Mutating a minibinder against a MIP18 family-like domain-containing protein

The target is a MIP18 family-like domain-containing protein from Actinomycetota.

Target sequence: MTAVTWPGEVVARDQAVAEKVWEALGTVQDPELDEPITDLKFVTTVEIDRGDDGPEVAVRLRLPTYFCAPNFAYLMVADAYDAVAALPEVSRTSVRLDDHFASDEINSGVAARAGFVGSFPTEAIGELEELRQTFQRKAYLASLDRMTKRLAADGVEFDAYTSLRIGDLPAGLETDSLMRRRSDVGLPLTEMSLVMVEHDGEAMSAERLPKRLRFAKSVRVSIEGNGIFCRGLLETRYGDEKTPGTRSGIGDLESADLGMPTLRSKS

Starting binder sequence: LFFFFKFFFFNYPFDEGYNKEVLIEKVEKVIESLREMKKYVEKRLEELGDDESNGAAREFLEFVLEMAKEQEKVFEKRLEKLKSQ

Every structure and outcome here is a computed prediction, with no binding measurement behind it.

1. The mutant carrying F2L, F9L, F10M and K26V ranks lower than the starting design. The three loop positions make no steady contact before or after. In the first helix, binder Lys26 donates a hydrogen bond to the backbone of target Phe101, whereas valine has no polar group on its side chain and only grazes that residue and Tyr66. The missing bond is a plausible cause, although K26V is not tested alone.

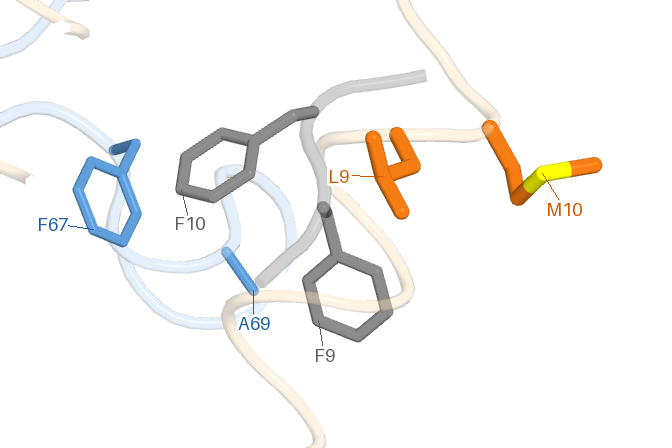
F9L and F10M near target Phe67 and Ala69, with old side chains gray, new ones orange and target residues blue. In every panel, a dashed line is a polar contact in that particular model; the text counts only contacts that most of the models share.

2. With F3L, F7L, V30A and S33R, the mutant ranks far below the starting design. It finds no reliable binding position, so its contacts cannot be read. Originally, binder Phe3 lies against target Glu32 and Val30 against target Tyr66, while Ser33 touches target Tyr66 and Phe67 and hydrogen-bonds to the Tyr66 backbone. A long arginine may fit that site poorly, but any of the mutations could contribute.

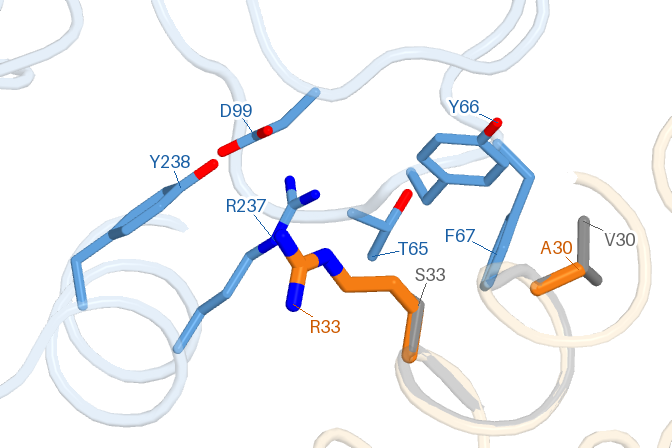
S33R and V30A, laid onto the earlier design's pose, near target Tyr66, Phe67, Asp99 and Arg237.

3. F4L, in the binder's N-terminal loop, has a positive predicted effect. Phenylalanine here only brushes target Glu32, but leucine settles against Asn226 and Phe229 on a target helix. The binder shifts: its Phe5 and Lys6 gain backbone hydrogen bonds to target Glu32, and Lys6 reaches target Phe72, although its Tyr12 leaves target Phe101. The smaller, branched side chain seems to help the loop seat itself. This mutant becomes the best design so far.

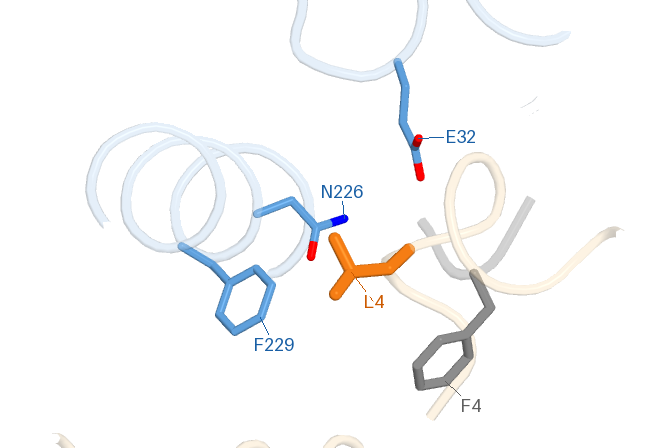
F4L with target Glu32, Asn226 and Phe229.

4. L34Y, in the first helix, leaves the ranking about level with the best design so far. Tyrosine rests on target Phe67 just as leucine does, so the site appears to accept a ring without rewarding it. The binder's loop trades some contacts for others, and Leu34 is kept.

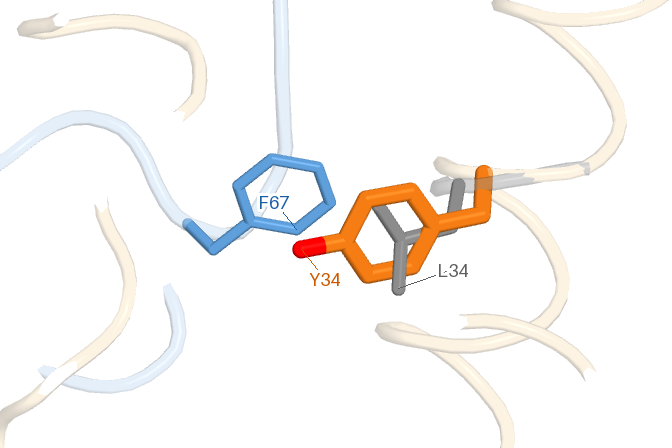
L34Y beside target Phe67.

5. Combining F3R, K26Q, K29Q and L61F makes predicted affinity fall steeply. Binder Gln26 preserves the hydrogen bond to target Phe101, Gln29 still meets target Tyr66, and Phe61 still meets target Phe229. Arg3, however, loses the light contacts of phenylalanine, and the binder moves, separating its Leu4 from target Asn226 and its Phe5 from target Glu32 and Phe135. Displacement of the loop may explain the fall, though the responsible mutation is unknown.

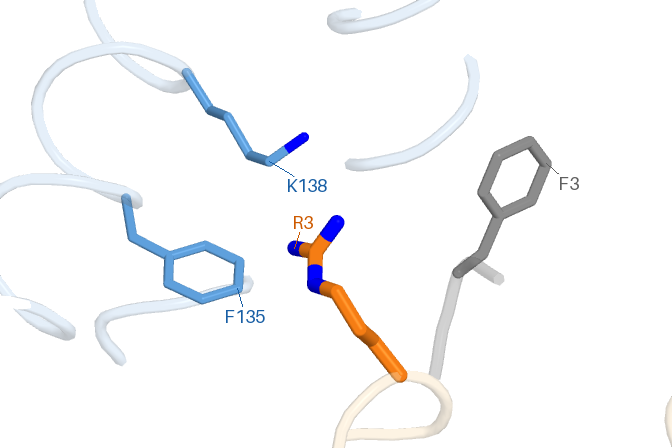
F3R near target Phe135 and Lys138, with the old binder laid onto the new pose.

6. For F3H, L4V, F5M and L34M together, the predicted effect is neutral. Binder His3 skims the target much as phenylalanine does, and Met34 keeps the contact with target Phe67. Val4 and Met5 make no steady contact, and in the shifted pose binder Lys6 loses its salt bridges to target Asp30 and Glu32, while Tyr12 returns to target Phe101. The contacts do not explain why these losses cost so little. The F4L design stays in place.

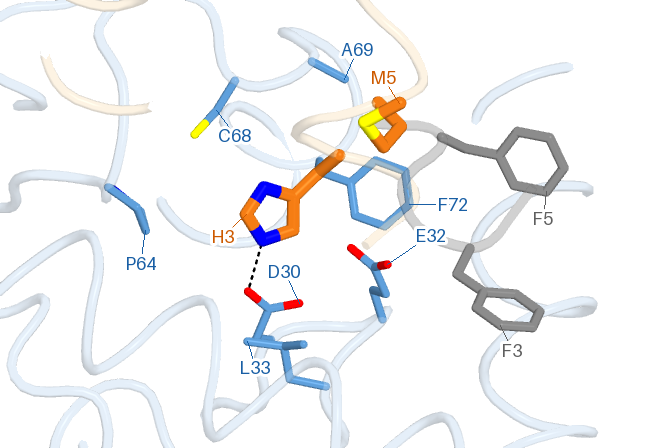
F5M and F3H near target Asp30, Glu32 and Phe72, with the old binder laid onto the new pose.

7. The mutant with L4F, K6S, Y18K and S33E underperforms badly in silico. Binder Phe4 keeps target Phe229 but not Asn226, and Lys18 swaps a hydrogen bond to target Glu105 for a salt bridge. Ser6 gives up both salt bridges and every other steady contact of the lysine. Glu33 loses the hydrogen bond to target Tyr66 and brings negative charge close to target Asp99. The pose also changes, and the loosened loop and charge repulsion may both count against it.

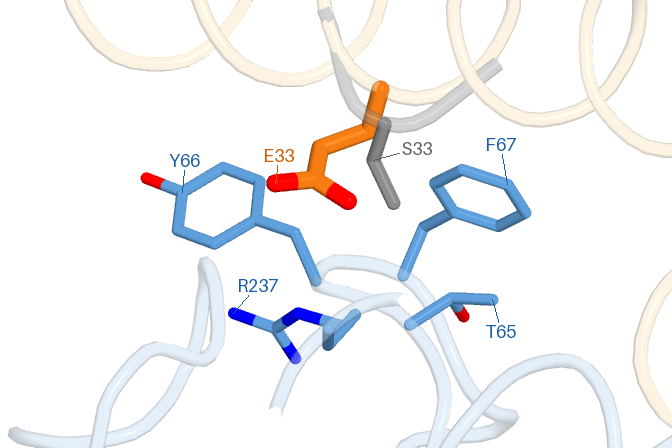
S33E among target Thr65, Tyr66, Phe67 and Arg237.

8. E36M, in the first helix, produces no clear change in predicted affinity. Glutamate is at the fringe of target Leu233, Thr236 and Arg237, and methionine lies more fully against them, while binder Val30 slips off target Phe67. Extra nonpolar contact here is apparently not enough by itself, and the mutation is not adopted.

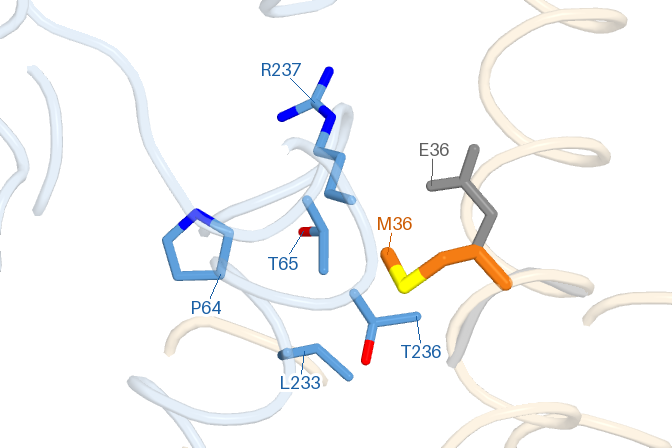
E36M beside target Leu233, Thr236 and Arg237.

9. S33Q ranks lower than the best design so far. Glutamine still touches target Tyr66 and Phe67 and adds a hydrogen bond to target Arg237, but it forfeits serine's bond to the Tyr66 backbone. Gains elsewhere do not compensate. This single mutation suggests that a short hydroxyl side chain suits the site, in keeping with the results for the mutants containing arginine or glutamate here.

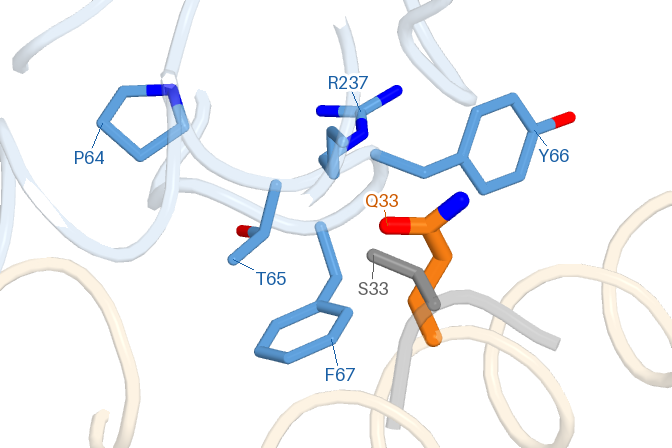
S33Q among target Tyr66, Phe67 and Arg237.

10. When L4M, K29R, V30L and V64S are introduced, predicted affinity falls. Binder Met4 leaves target Phe229 and only grazes Asn226, and the small, polar Ser64 in the second helix also loses Phe229. Leu30 keeps the contacts of valine. Arg29 forms a salt bridge with target Asp99 but approaches the similarly charged target Arg237. Reduced cover of the Phe229 ring and this repulsion are both possible causes.

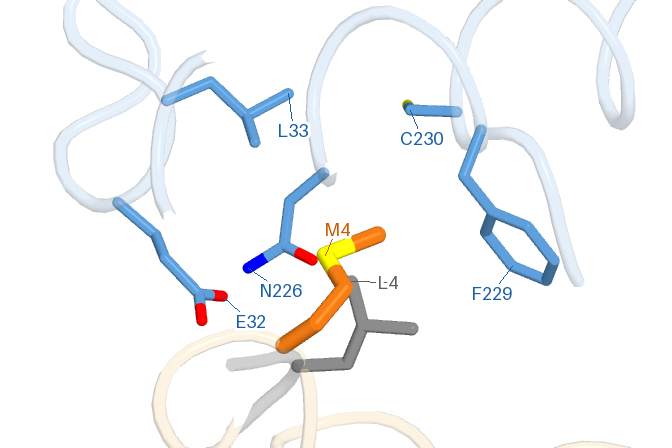
L4M near target Glu32, Asn226 and Phe229.

11. The mutant bearing L1M, F5Y, Y12P and E36I outperforms the best design so far in silico. Binder Met1 lightly touches target Ser218 and Ser222, where leucine has no steady contact. Tyr5 keeps the backbone bond to target Glu32 and the contacts with target Phe72 and Phe135, and extends to Leu131. Position 12 moves from target Pro70 to Phe101, and Ile36 sits against target Thr236 and Arg237. Fuller packing at several sites may account for the gain, but no mutation can be credited individually. All four are carried forward with F4L.

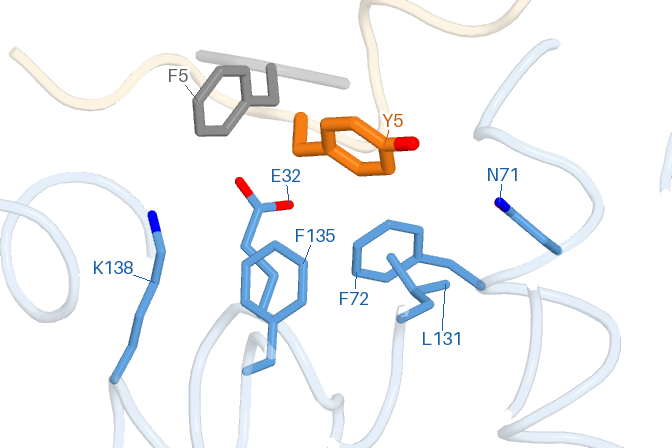
F5Y with target Glu32, Phe72, Leu131 and Phe135.

12. After F14L, the ranking is essentially unchanged. Leucine in this loop position meets target Phe101 as phenylalanine does, and binder Pro12 picks up target Phe67. A nonpolar side chain seems sufficient here, with or without a ring. Phe14 is retained.

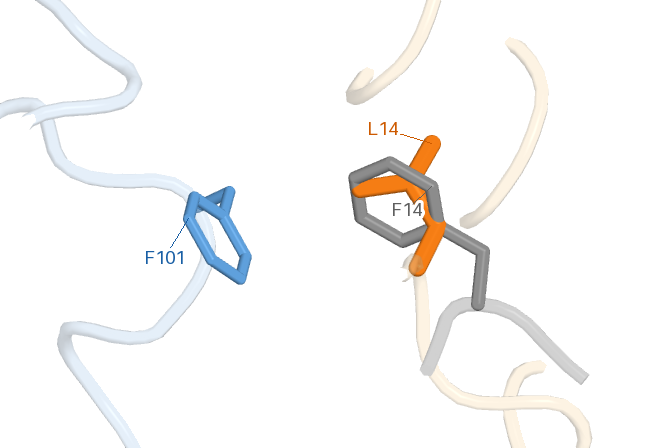
F14L beside target Phe101.

13. For K6A, Y18H, I36F and E47D, the predicted effect is strongly negative. Binder His18 maintains the hydrogen bond to target Glu105, Phe36 adds target Leu233, and position 47 remains out of contact. Ala6 cannot form salt bridges to target Asp30 and Glu32, and it loses lysine's backbone bonds and its contact with target Phe72. As the binder shifts, its Phe2 and Leu4 also come away. Both mutants that shorten Lys6 fare very poorly, suggesting that it anchors the loop, although neither isolates it and mutant 6 tolerates losing its salt bridges.

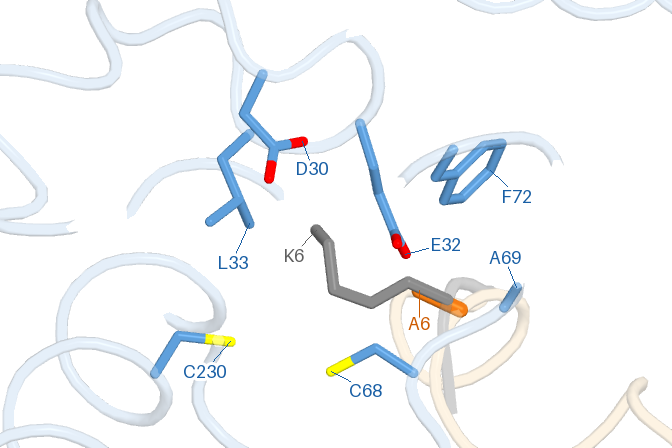
K6A near target Asp30, Glu32, Ala69 and Phe72.

14. The combination of Y5F, Y18F, M37I and L48Q underperforms in silico. Binder Phe5 no longer engages target Glu32, Phe72, Leu131 or Phe135, and Phe18 lacks the hydroxyl that bonds to target Glu105. Ile37 keeps methionine's contacts and adds target Thr65, while position 48 makes none. Binder Phe7 and Leu61 also leave target Phe229. Phenylalanine at position 5 is well seated in mutant 3, so its withdrawal here probably depends on the surrounding sequence.

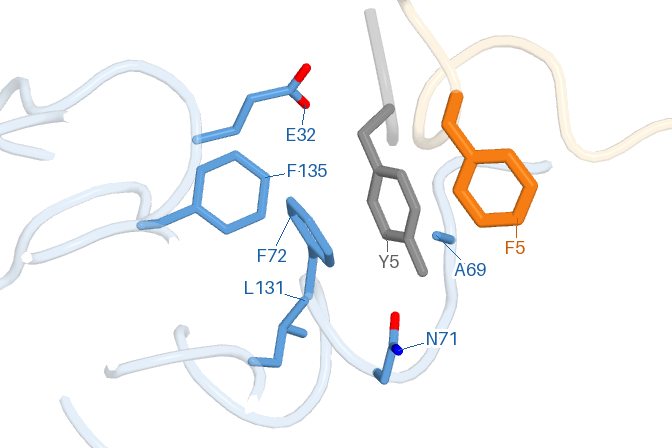
Y5F near target Glu32, Ala69, Phe72, Leu131 and Phe135.

15. Y40L, in the first helix, sends predicted affinity sharply down. Tyrosine spans Phe229, Gly232, Leu233 and Thr236 along a target helix. Leucine no longer reaches Thr236, and binder Phe60 also loses target Phe229. Glycine leaves an open patch on a helix, which a broad, flat ring probably covers better than a shorter, branched side chain.

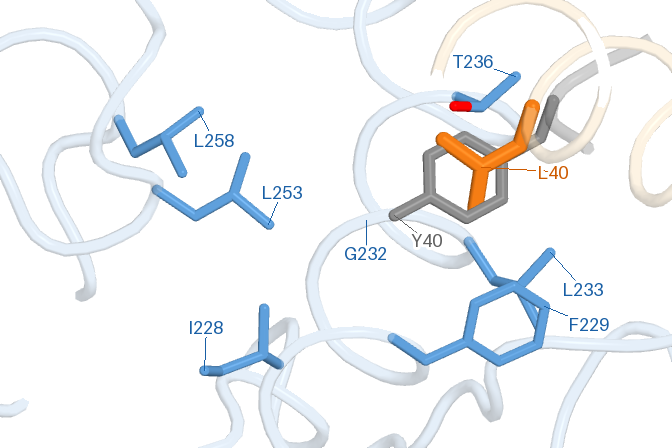
Y40L against target Phe229, Gly232, Leu233 and Thr236.

16. With M1Q, F10T, Y40F and R44H, the mutant ranks lower than the best design so far. Binder Phe40 keeps all of tyrosine's contacts, Gln1 only brushes target Phe215, and positions 10 and 44 have no steady contact either way. In the loop, binder Phe2, Leu4 and Pro12 lose target Ser222, Asn226 and Phe101 respectively, although Phe3 takes over Ser222. The decline could reflect the loop or the missing hydroxyl at position 40.

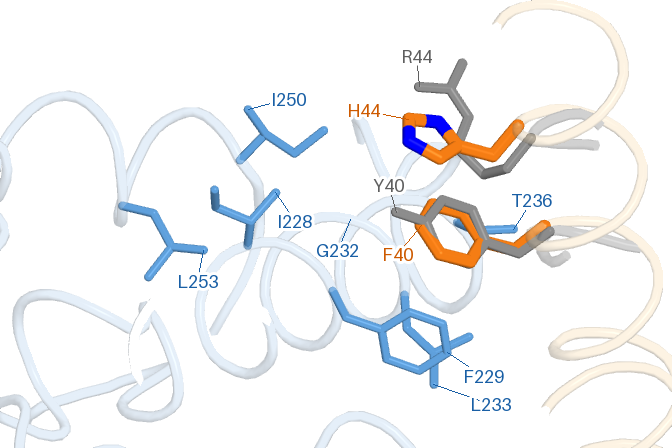
Y40F and R44H near target Phe229, Gly232, Leu233 and Thr236.

The best design overall is mutant 11, which carries L1M, F4L, F5Y, Y12P and E36I. It ranks far higher than the starting design, and its interface is predicted with confidence.

Final binder sequence: MFFLYKFFFFNPPFDEGYNKEVLIEKVEKVIESLRIMKKYVEKRLEELGDDESNGAAREFLEFVLEMAKEQEKVFEKRLEKLKSQ

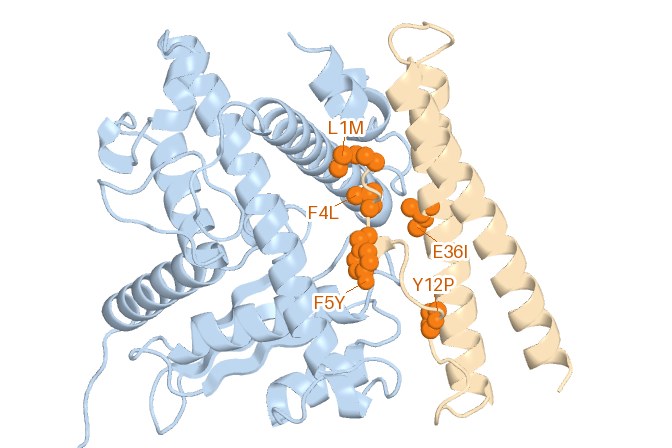
The final complex, with the target pale blue, the binder pale orange and side chains that differ from the start as orange spheres.

The predictions favor a binder that surrounds target Phe229 with nonpolar side chains, here Leu4, Phe7, Tyr40, Val41, Phe60 and Leu61. Single mutations give the clearest preferences: leucine over phenylalanine at binder position 4, tyrosine over leucine at 40, and serine over glutamine at 33, where the hydroxyl bonds to the backbone of target Tyr66.

Combined mutations, less decisively, favor binder Lys6 beside target Asp30 and Glu32, and Tyr5 against target Phe72, Leu131 and Phe135. They also support hydrogen-bond donors at binder positions 18 and 26, facing target Glu105 and the Phe101 backbone. Binder positions 14, 34 and 36 tolerate more than one sizeable hydrophobic residue. The predictions disfavor replacing the ring at position 40 with leucine, placing a long or charged side chain at 33, shortening Lys6 and, in most mutants, pulling the N-terminal loop away from the target.